# Side-chain swaps in a nanobody against a Dabb family protein

Target, a Dabb family protein from Microbacteriaceae: MIRHVVIWELLATEGPEKAAAKITITEALESLVPKIFQIRALSVNPDVGVEGNWDISLTADFDSIDDLLAYKRHPEHVIVGGVIRSLTIRRAAIDFEV

Starting nanobody (VHH): QVQLQESGGGLVQAGGSLRLSCAASGTDFSRSLPGWYRQAPGKEREFVATITASGSTDYADSVKGRFTISRDNAKNTVYLQMNSLKPEDTAVYYCAVITYDLASGGTWFVYWGQGTQVTVSS

The two are predicted to dock like this:
């Protein structure tokens, strides 16, 4: 089992725009679960607001590295990736065995 | 422990019909998103159909108008009615269930059945 963890910093810094971006990213990522059969588990979590932290995270589980790579190249994931890039400044990711 | 059991597969002539069933244990279908997937020999597993708790459905283009997904929450069962079957529909059909668990930090989990063979002859 491979756990894929991604964190993002949002472009929006304040108010309704930041809240809307979190909702948009969450819904976009969660929409992938019925569409991409390689996903075994998925969780999207906004930060609780500790100053200096990143803004939102994804945790997703896959049976193998091959399944993770199939997920990353999936057409629906490519569409969602574009939406997320339009709303974010930075991305970091780590993949590890669980 | 979530477990899914498919049934209703078999051999059928082209133009025929089959009804697949997926019975679940260890989960409440009224709070889950069940669906059907299929895998033909030498091909990747592909989406067939899903149904929401509110009854909204989504289908792969290749099966629209021929296949109907339904659910019976009292029996914890989801169905796939397959009409006007074609040889191209030959595959192992898998039931899957997507669940949401607040107790695990708001995590979506996906569970798979063992699959049932559908063979459509000319």
């Amino acid at each position: 089992m491979i756990r894929h963890v991604v964190i993002w910093e949002l472009l929006a810094t304040e108010g309704p725009e930041k809240a809307a971006a979190k909702i948009t990213i969450t819904e976009a990522l969660e929409s992938l679960v019925p569409k991409i059969f390689q996903i075994r588990a998925l969780s999207v979590n906004p930060d609780v607001g500790v100053e200096g932290n990143w803004d939102i995270s994804l945790t997703a589980d896959f049976d193998s590295i091959d399944d993770l790579l199939a997920y990353k190249r999936h057409p629906e994931h490519v569409i969602v990736g574009g939406v997320i890039r339009s709303l974010t400044i930075r991305r970091a990711a780590i993949d590890f065995e669980v | 422990q979530v477990q899914l059991q498919e049934s209703g597969g078999g051999l059928v002539q082209a133009g025929g019909s089959l009804r697949l069933s997926c019975a679940a244990s260890g989960t409440d279908f009224s709070r889950s998103l069940p669906g059907w997937y299929r895998q033909a020999p030498g091909k990747e597993r592909e989406f067939v159909a899903t149904i929401t708790a509110s009854g909204s459905t989504d289908y792969a283009d290749s099966v629209k108008g021929r296949f109907t997904i339904s659910r019976d929450n009292a029996k914890n069962t989801v169905y796939l009615q397959m009409n006007s079957l074609k040889p191209e529909d030959t595959a192992v059909y898998y039931c899957a269930v997507i669940t949401y668990d607040l107790a695990s930090g708001g995590t979506w989990f996906v569970y798979w059945g063992q699959g049932t063979q559908v063979t459509v002859s000319s």

The site on the target spans a helix (E30, V33, P34, K35), a loop (I36 to I39) and strand residues (R3, R40 to S43, N45, T59, D61). The starting binder lays CDR3 along the strand, with backbone hydrogen bonds from W108 to target L42 and from V110 to target R40. Framework residues R45 and W112 rest against target F37.

All structures and outcomes here are computed predictions, and none comes from an assay. Residues belong to the binder unless marked as the target's, and numbering is sequential along each chain, with no antibody scheme. Each candidate is compared with its parent, the best design so far.

## Candidate 1: G105L/T107I

What do two branched hydrophobic side chains do in CDR3?

Result: G105L/T107I is predicted to be strongly deleterious. In the parent, the G105 backbone hydrogen-bonds to target N45, and T107 lies against target S43. The candidate has no reliable placement on the target, and neither swap can be blamed alone.

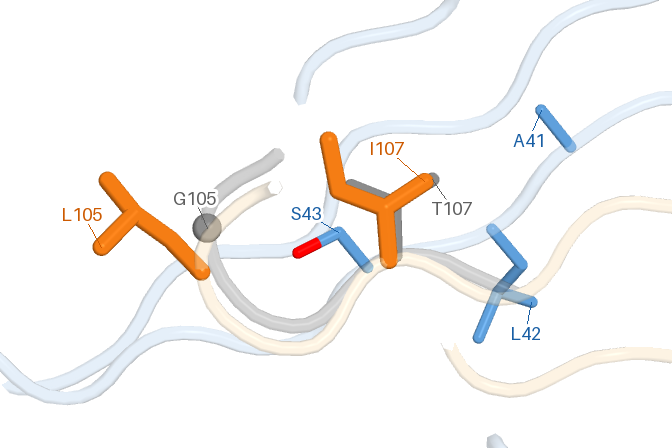
G105L/T107I near target A41, L42 and S43, with old side chains gray, new ones orange and target residues blue. Only one of the repeated predictions is pictured each time, with dashes for its possible hydrogen bonds; the text follows the consensus of the predictions, so the two can differ.

## Candidate 2: T107N

How does asparagine compare with threonine facing the strand?

Result: T107N is predicted to be strongly deleterious. T107 touches target S43, whereas the N107 complex is too uncertain to interpret. Threonine favors extended backbones more than asparagine does, so the swap may unsettle the strand pairing.

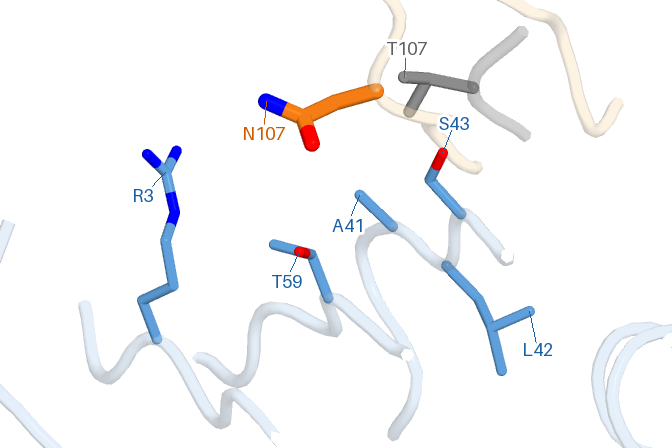
T107N beside target R3, A41, L42, S43 and T59.

## Candidate 3: F109D

What happens when an acid replaces a CDR3 aromatic ring?

Result: The prediction for F109D is strongly deleterious. F109 covers target A41, and with aspartate no dependable binding arrangement emerges. A short, charged side chain is probably a poor partner for alanine's methyl group, even with target R40 nearby.

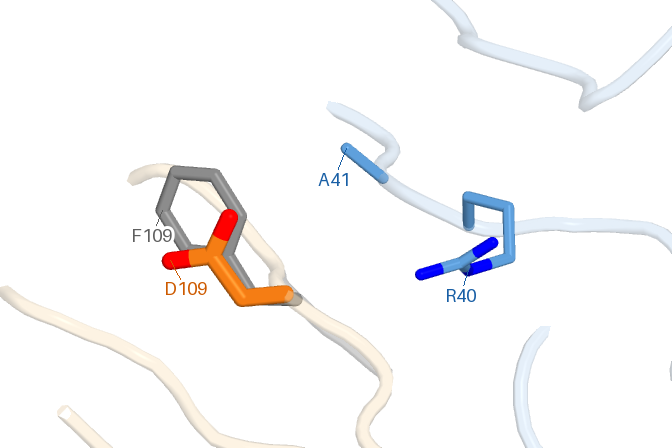
F109D, overlaid on the parent's pose, near target R40 and A41.

## Candidate 4: T50K/F109A

What about lysine in CDR2 together with alanine in CDR3?

Result: T50K/F109A is predicted to be strongly deleterious. T50 has no lasting target contact, F109 rests on target A41, and the candidate cannot be placed with confidence. Losing the ring is a plausible cause, as with F109D, though the lysine may contribute.

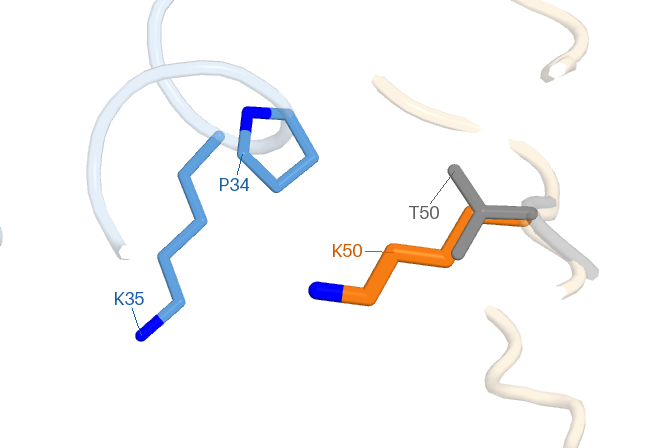
T50K, overlaid on the parent's pose, near target P34 and K35.

## Candidate 5: P34L

Does it matter if the binder's CDR1 proline becomes leucine?

Result: P34L is predicted to be beneficial, and this candidate becomes the parent. Neither residue steadily touches the target, so contacts do not explain the gain. Replacing proline frees the backbone and restores an amide hydrogen, which might suit the nanobody's own fold.

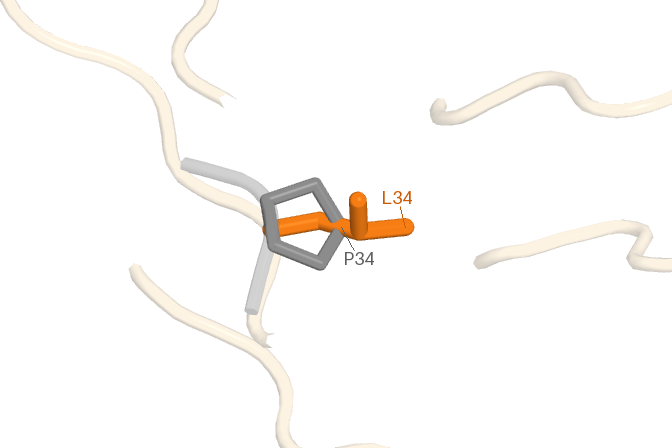
P34L in the binder, with no target residue close enough to draw.

## Candidate 6: G106T/F109L

What follows from enlarging one CDR3 residue and trimming another?

Result: G106T/F109L is predicted to be deleterious. T106 keeps glycine's backbone hydrogen bond to target S43, adds a side-chain bond to it and touches target N45. However, L109 only grazes target R40 and A41, where F109 sat against A41, and W108 loses contact with target V33. The lost packing may outweigh the additions.

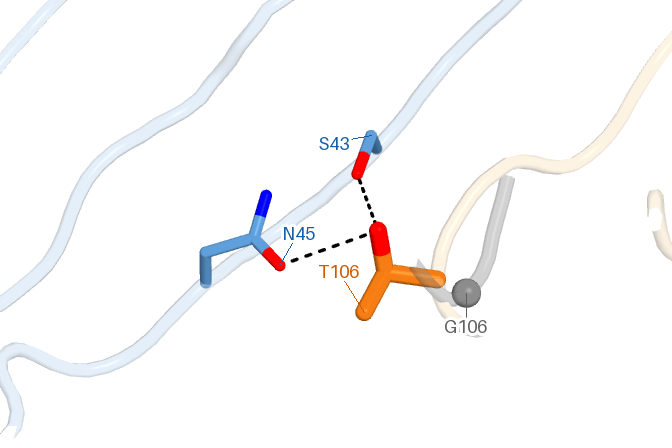
G106T beside target S43 and N45.

## Candidate 7: G105I/V110L

How does CDR3 respond to more bulk at both ends of its paired stretch?

Result: A strongly deleterious effect is predicted for G105I/V110L. In this parent, the backbones of G105 and V110 hydrogen-bond to target S43 and R40, respectively. The candidate yields no trustworthy complex, perhaps because one or both larger side chains disturb that alignment.

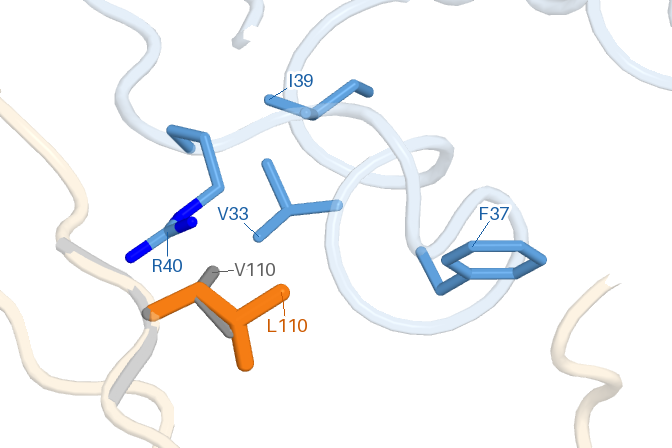
V110L among target V33, F37, I39 and R40.

## Candidate 8: V110I

What difference does one extra carbon make at position 110?

Result: V110I is predicted to be deleterious. Isoleucine retains valine's backbone bond to target R40 and adds packing against target V33, I39 and R40. These contacts do not account for the decline, although crowding is one possibility. More contact need not mean a better fit.

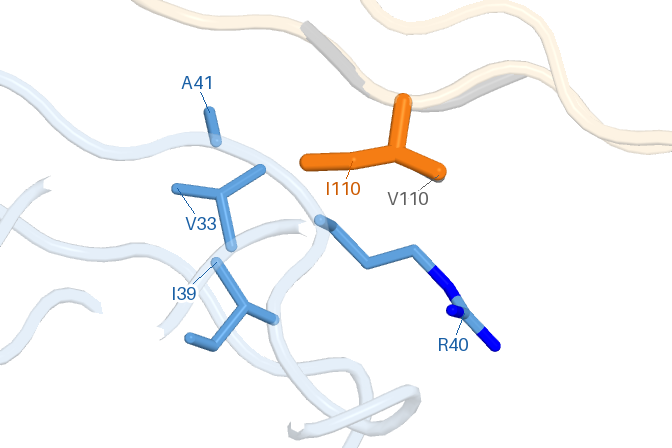
V110I among target V33, I39, R40 and A41.

## Candidate 9: T107V/V110L

How do valine and leucine fare along the strand?

Result: T107V/V110L is predicted to be strongly deleterious. The parent's T107 meets target S43 and its V110 pairs with target R40, but the candidate's position is unresolved. Both candidates carrying V110L behave this way, which casts suspicion on leucine without isolating it.

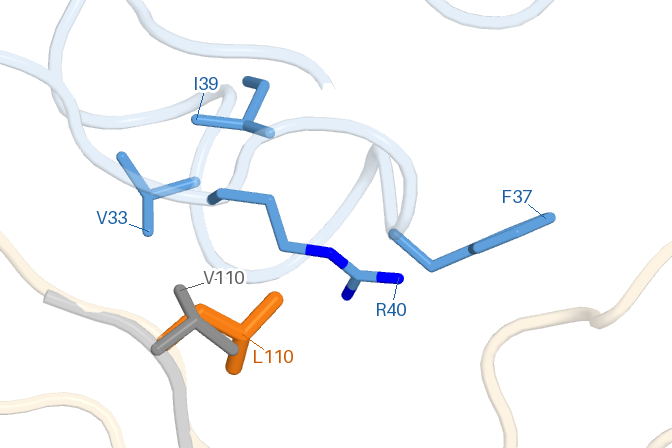
V110L near target V33, F37, I39 and R40.

## Candidate 10: G106T

What does threonine at 106 do by itself?

Result: G106T alone is predicted to be deleterious. The backbone hydrogen bond to target S43 persists, and the side chain adds another, so the contacts offer no explanation. Glycine may allow a backbone shape that other residues adopt less easily.

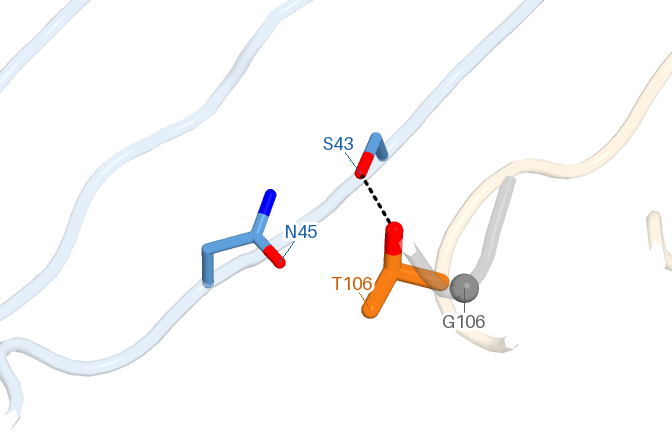
G106T next to target S43 and N45.

## Candidate 11: I98W/T107W

What happens with tryptophans facing both the helix and the strands?

Result: I98W/T107W is predicted to be beneficial, and both swaps pass into the new parent. W98 keeps isoleucine's packing against target V33 and P34 and adds a hydrogen bond to the target V33 backbone. Where T107 touched target S43, W107 spreads across target R3, A41, L42, S43 and T59. Framework E44 also gains a hydrogen bond to target Q38.

Tryptophan offers a broad face and an NH donor, which plausibly suit the strand surface and the helix backbone, respectively. The swaps arrive together, so the credit cannot be divided.

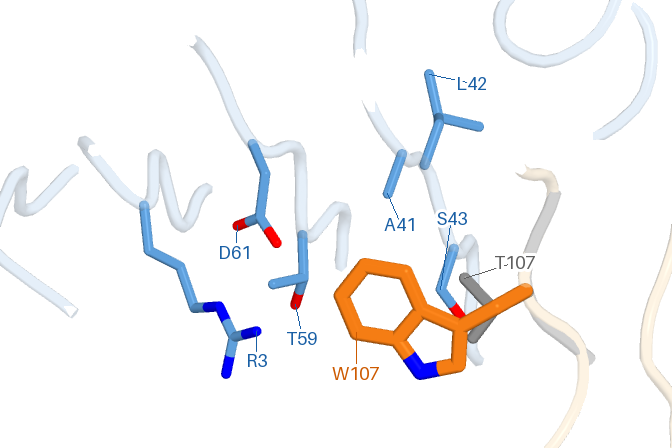
T107W with target R3, A41, L42, S43, T59 and D61.

## Candidate 12: W108F/F109L

What if two neighboring CDR3 aromatics become smaller?

Result: For W108F/F109L, the prediction is strongly deleterious. W108 hydrogen-bonds to target E30 and lies against target E30, V33 and L42, while F109 covers target A41. The candidate has no reliable pose. Phenylalanine lacks tryptophan's NH and leucine lacks a flat ring, and either loss could matter.

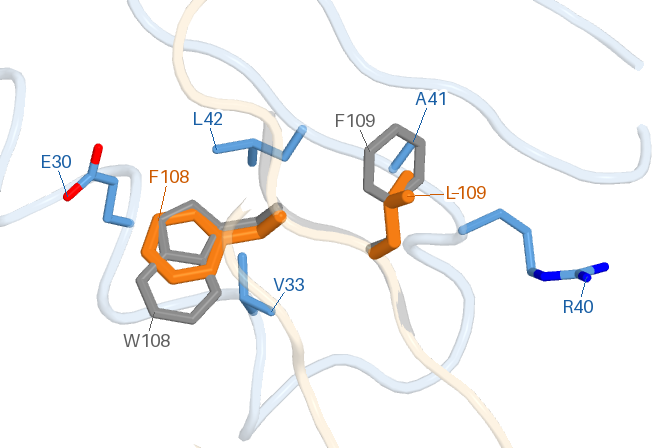
W108F/F109L near target E30, V33, R40, A41 and L42.

## Candidate 13: L33I/S54G

What comes of isoleucine in CDR1 and glycine in CDR2?

Result: L33I/S54G is predicted to be beneficial, and both swaps are carried forward. I33 touches target P34 as leucine did, position 54 has no steady target contact before or after, and W108 loses its packing against target L42. The contacts leave the gain unexplained, though a change in loop shape is conceivable.

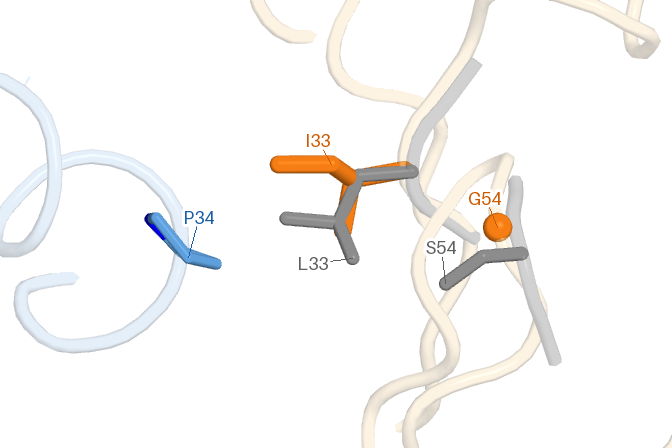
L33I/S54G with target P34.

## Candidate 14: W107L/F109L

How do leucines compare with aromatic rings over the strands?

Result: W107L/F109L is predicted to be strongly deleterious. L107 merely brushes target A41, L42 and S43 and no longer reaches target R3 or T59, while L109 still meets target A41. G105 gains backbone bonds to target S43 and N45, and W108 regains packing on target L42. These gains apparently cannot make up for the missing aromatic surface.

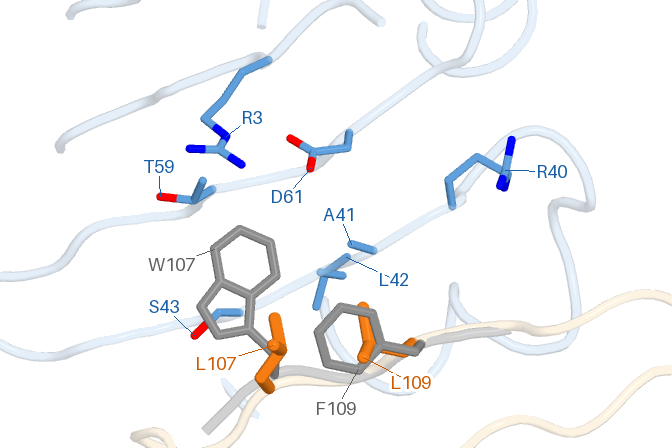
W107L/F109L with target R3, R40 to S43, T59 and D61.

## Candidate 15: T50V/W98Q

What do valine and glutamine do opposite the helix?

Result: A strongly deleterious outcome is predicted for T50V/W98Q. Position 50 stays in marginal contact with target P34. Q98 still touches target V33 and P34 but lacks tryptophan's hydrogen bond. I33 also leaves target P34, and Y37 loses its bond to the target K35 backbone. W98 may help seat these neighbors, although T50V could share the blame.

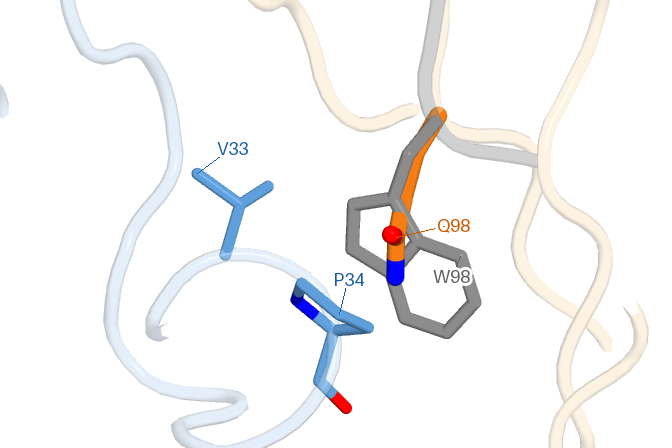
W98Q beside target V33 and P34.

## Candidate 16: G106A

What is the effect of a single methyl group at 106?

Result: G106A is predicted to be strongly deleterious. Glycine's backbone bond to target S43 disappears, leaving alanine in faint contact with target L42 and S43. W107 loses target R3, and W108 loses its hydrogen bond to target E30, suggesting a shifted loop. Size alone is an unlikely cause, since the larger threonine keeps the backbone bond in an earlier parent.

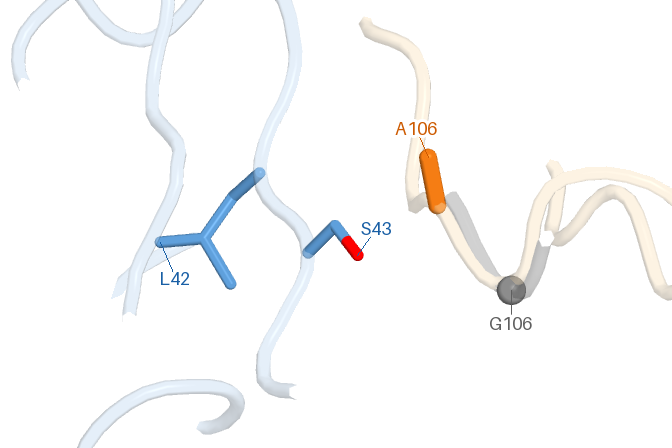
G106A near target L42 and S43.

## Candidate 17: W98I/G106N

What if isoleucine returns to 98 while asparagine enters at 106?

Result: W98I/G106N is predicted to be deleterious. I98 packs against target V33 and P34 without the hydrogen bond, I33 loses target P34, and Y37 loses its bond to target K35. N106 keeps the backbone bond to target S43 and adds a bond to target N45, while the G105 backbone gains bonds to both. Polar contacts may partly offset the loss of glycine, as alanine's methyl cannot.

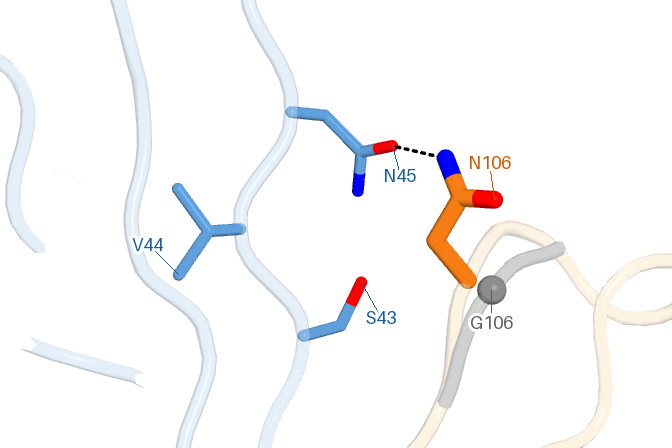
G106N beside target S43, V44 and N45.

## Candidate 18: I33E/Y100L

How does the helix side respond to glutamate and leucine?

Result: The pair I33E/Y100L is predicted to be strongly deleterious. I33 rests on target P34 and Y100 skims target E30, but neither replacement holds a target contact. Y37 loses its bond to target K35 and its packing on target F37, and W108 loses target V33. A charge probably suits the nonpolar proline ring poorly, but Y100L may also matter.

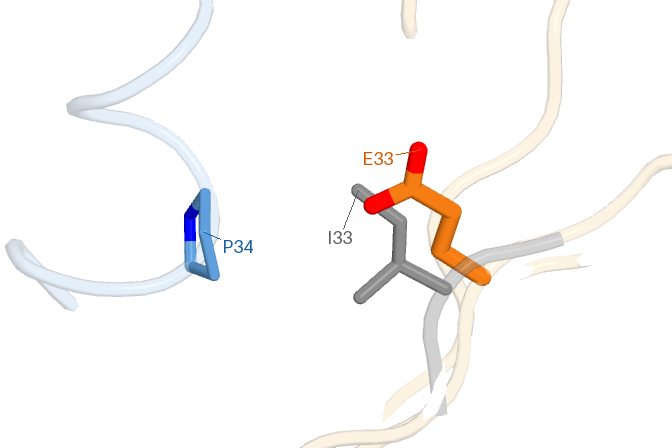
I33E near target P34.

## Candidate 19: W98V/F109W

What happens when tryptophan leaves 98 and appears at 109?

Result: W98V/F109W is predicted to be strongly deleterious. V98 touches target V33 and P34 but cannot supply the side-chain hydrogen bond, and Y37 loses its bond to target K35. W109 reaches only target A41, as phenylalanine did, while W108 regains packing on target L42. Every candidate that removes W98 fares worse, which suggests it matters, though each carries a second swap.

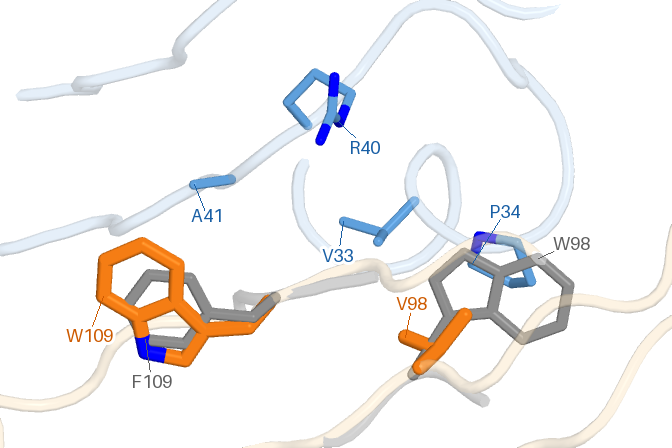
W98V/F109W with target V33, P34, R40 and A41.

## The final design: L33I/P34L/S54G/I98W/T107W

Candidate 13 is the best overall. It is predicted to be far better than the starting nanobody, and its interface is modelled with confidence.

Final sequence: QVQLQESGGGLVQAGGSLRLSCAASGTDFSRSILGWYRQAPGKEREFVATITAGGSTDYADSVKGRFTISRDNAKNTVYLQMNSLKPEDTAVYYCAVWTYDLASGGWWFVYWGQGTQVTVSS

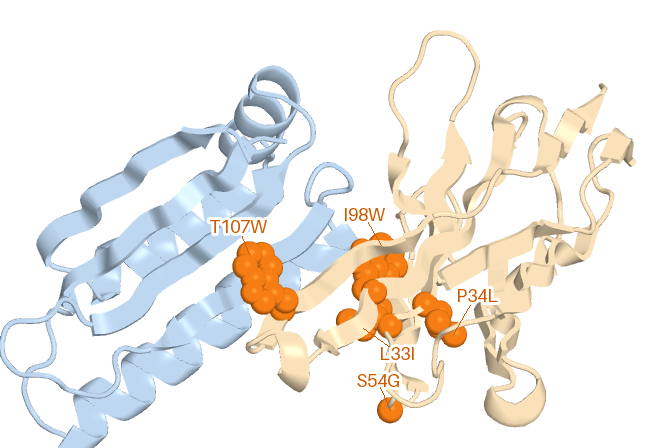
The whole final complex, with the target pale blue, the binder pale orange and side chains that differ from the start as orange spheres.

## What this target wants from a binder

Along the target strand, the predictions favor a CDR3 held by backbone hydrogen bonds, with glycine at 106, valine at 110 and aromatic residues between them. W107 covers the strand surface, W108 reaches the helix and bonds to target E30, and F109 covers target A41.

At the helix, the favored design offers nonpolar surface to target P34 through I33 and W98, with W98 and Y37 donating hydrogen bonds to the target backbone. Framework Y37, E44, R45 and W112 surround target F37, and E44 bonds to target Q38, though these framework positions are untested by swaps. Away from the interface, leucine is preferred to proline at binder position 34.

The predictions argue against T107N, F109D, V110I, and alanine or threonine at 106. On the evidence of paired swaps only, they also disfavor bulk at 105, leucine at 110, glutamate at 33, and smaller residues in place of W98, W107 or W108. Added contacts are favored only when the design as a whole improves with them.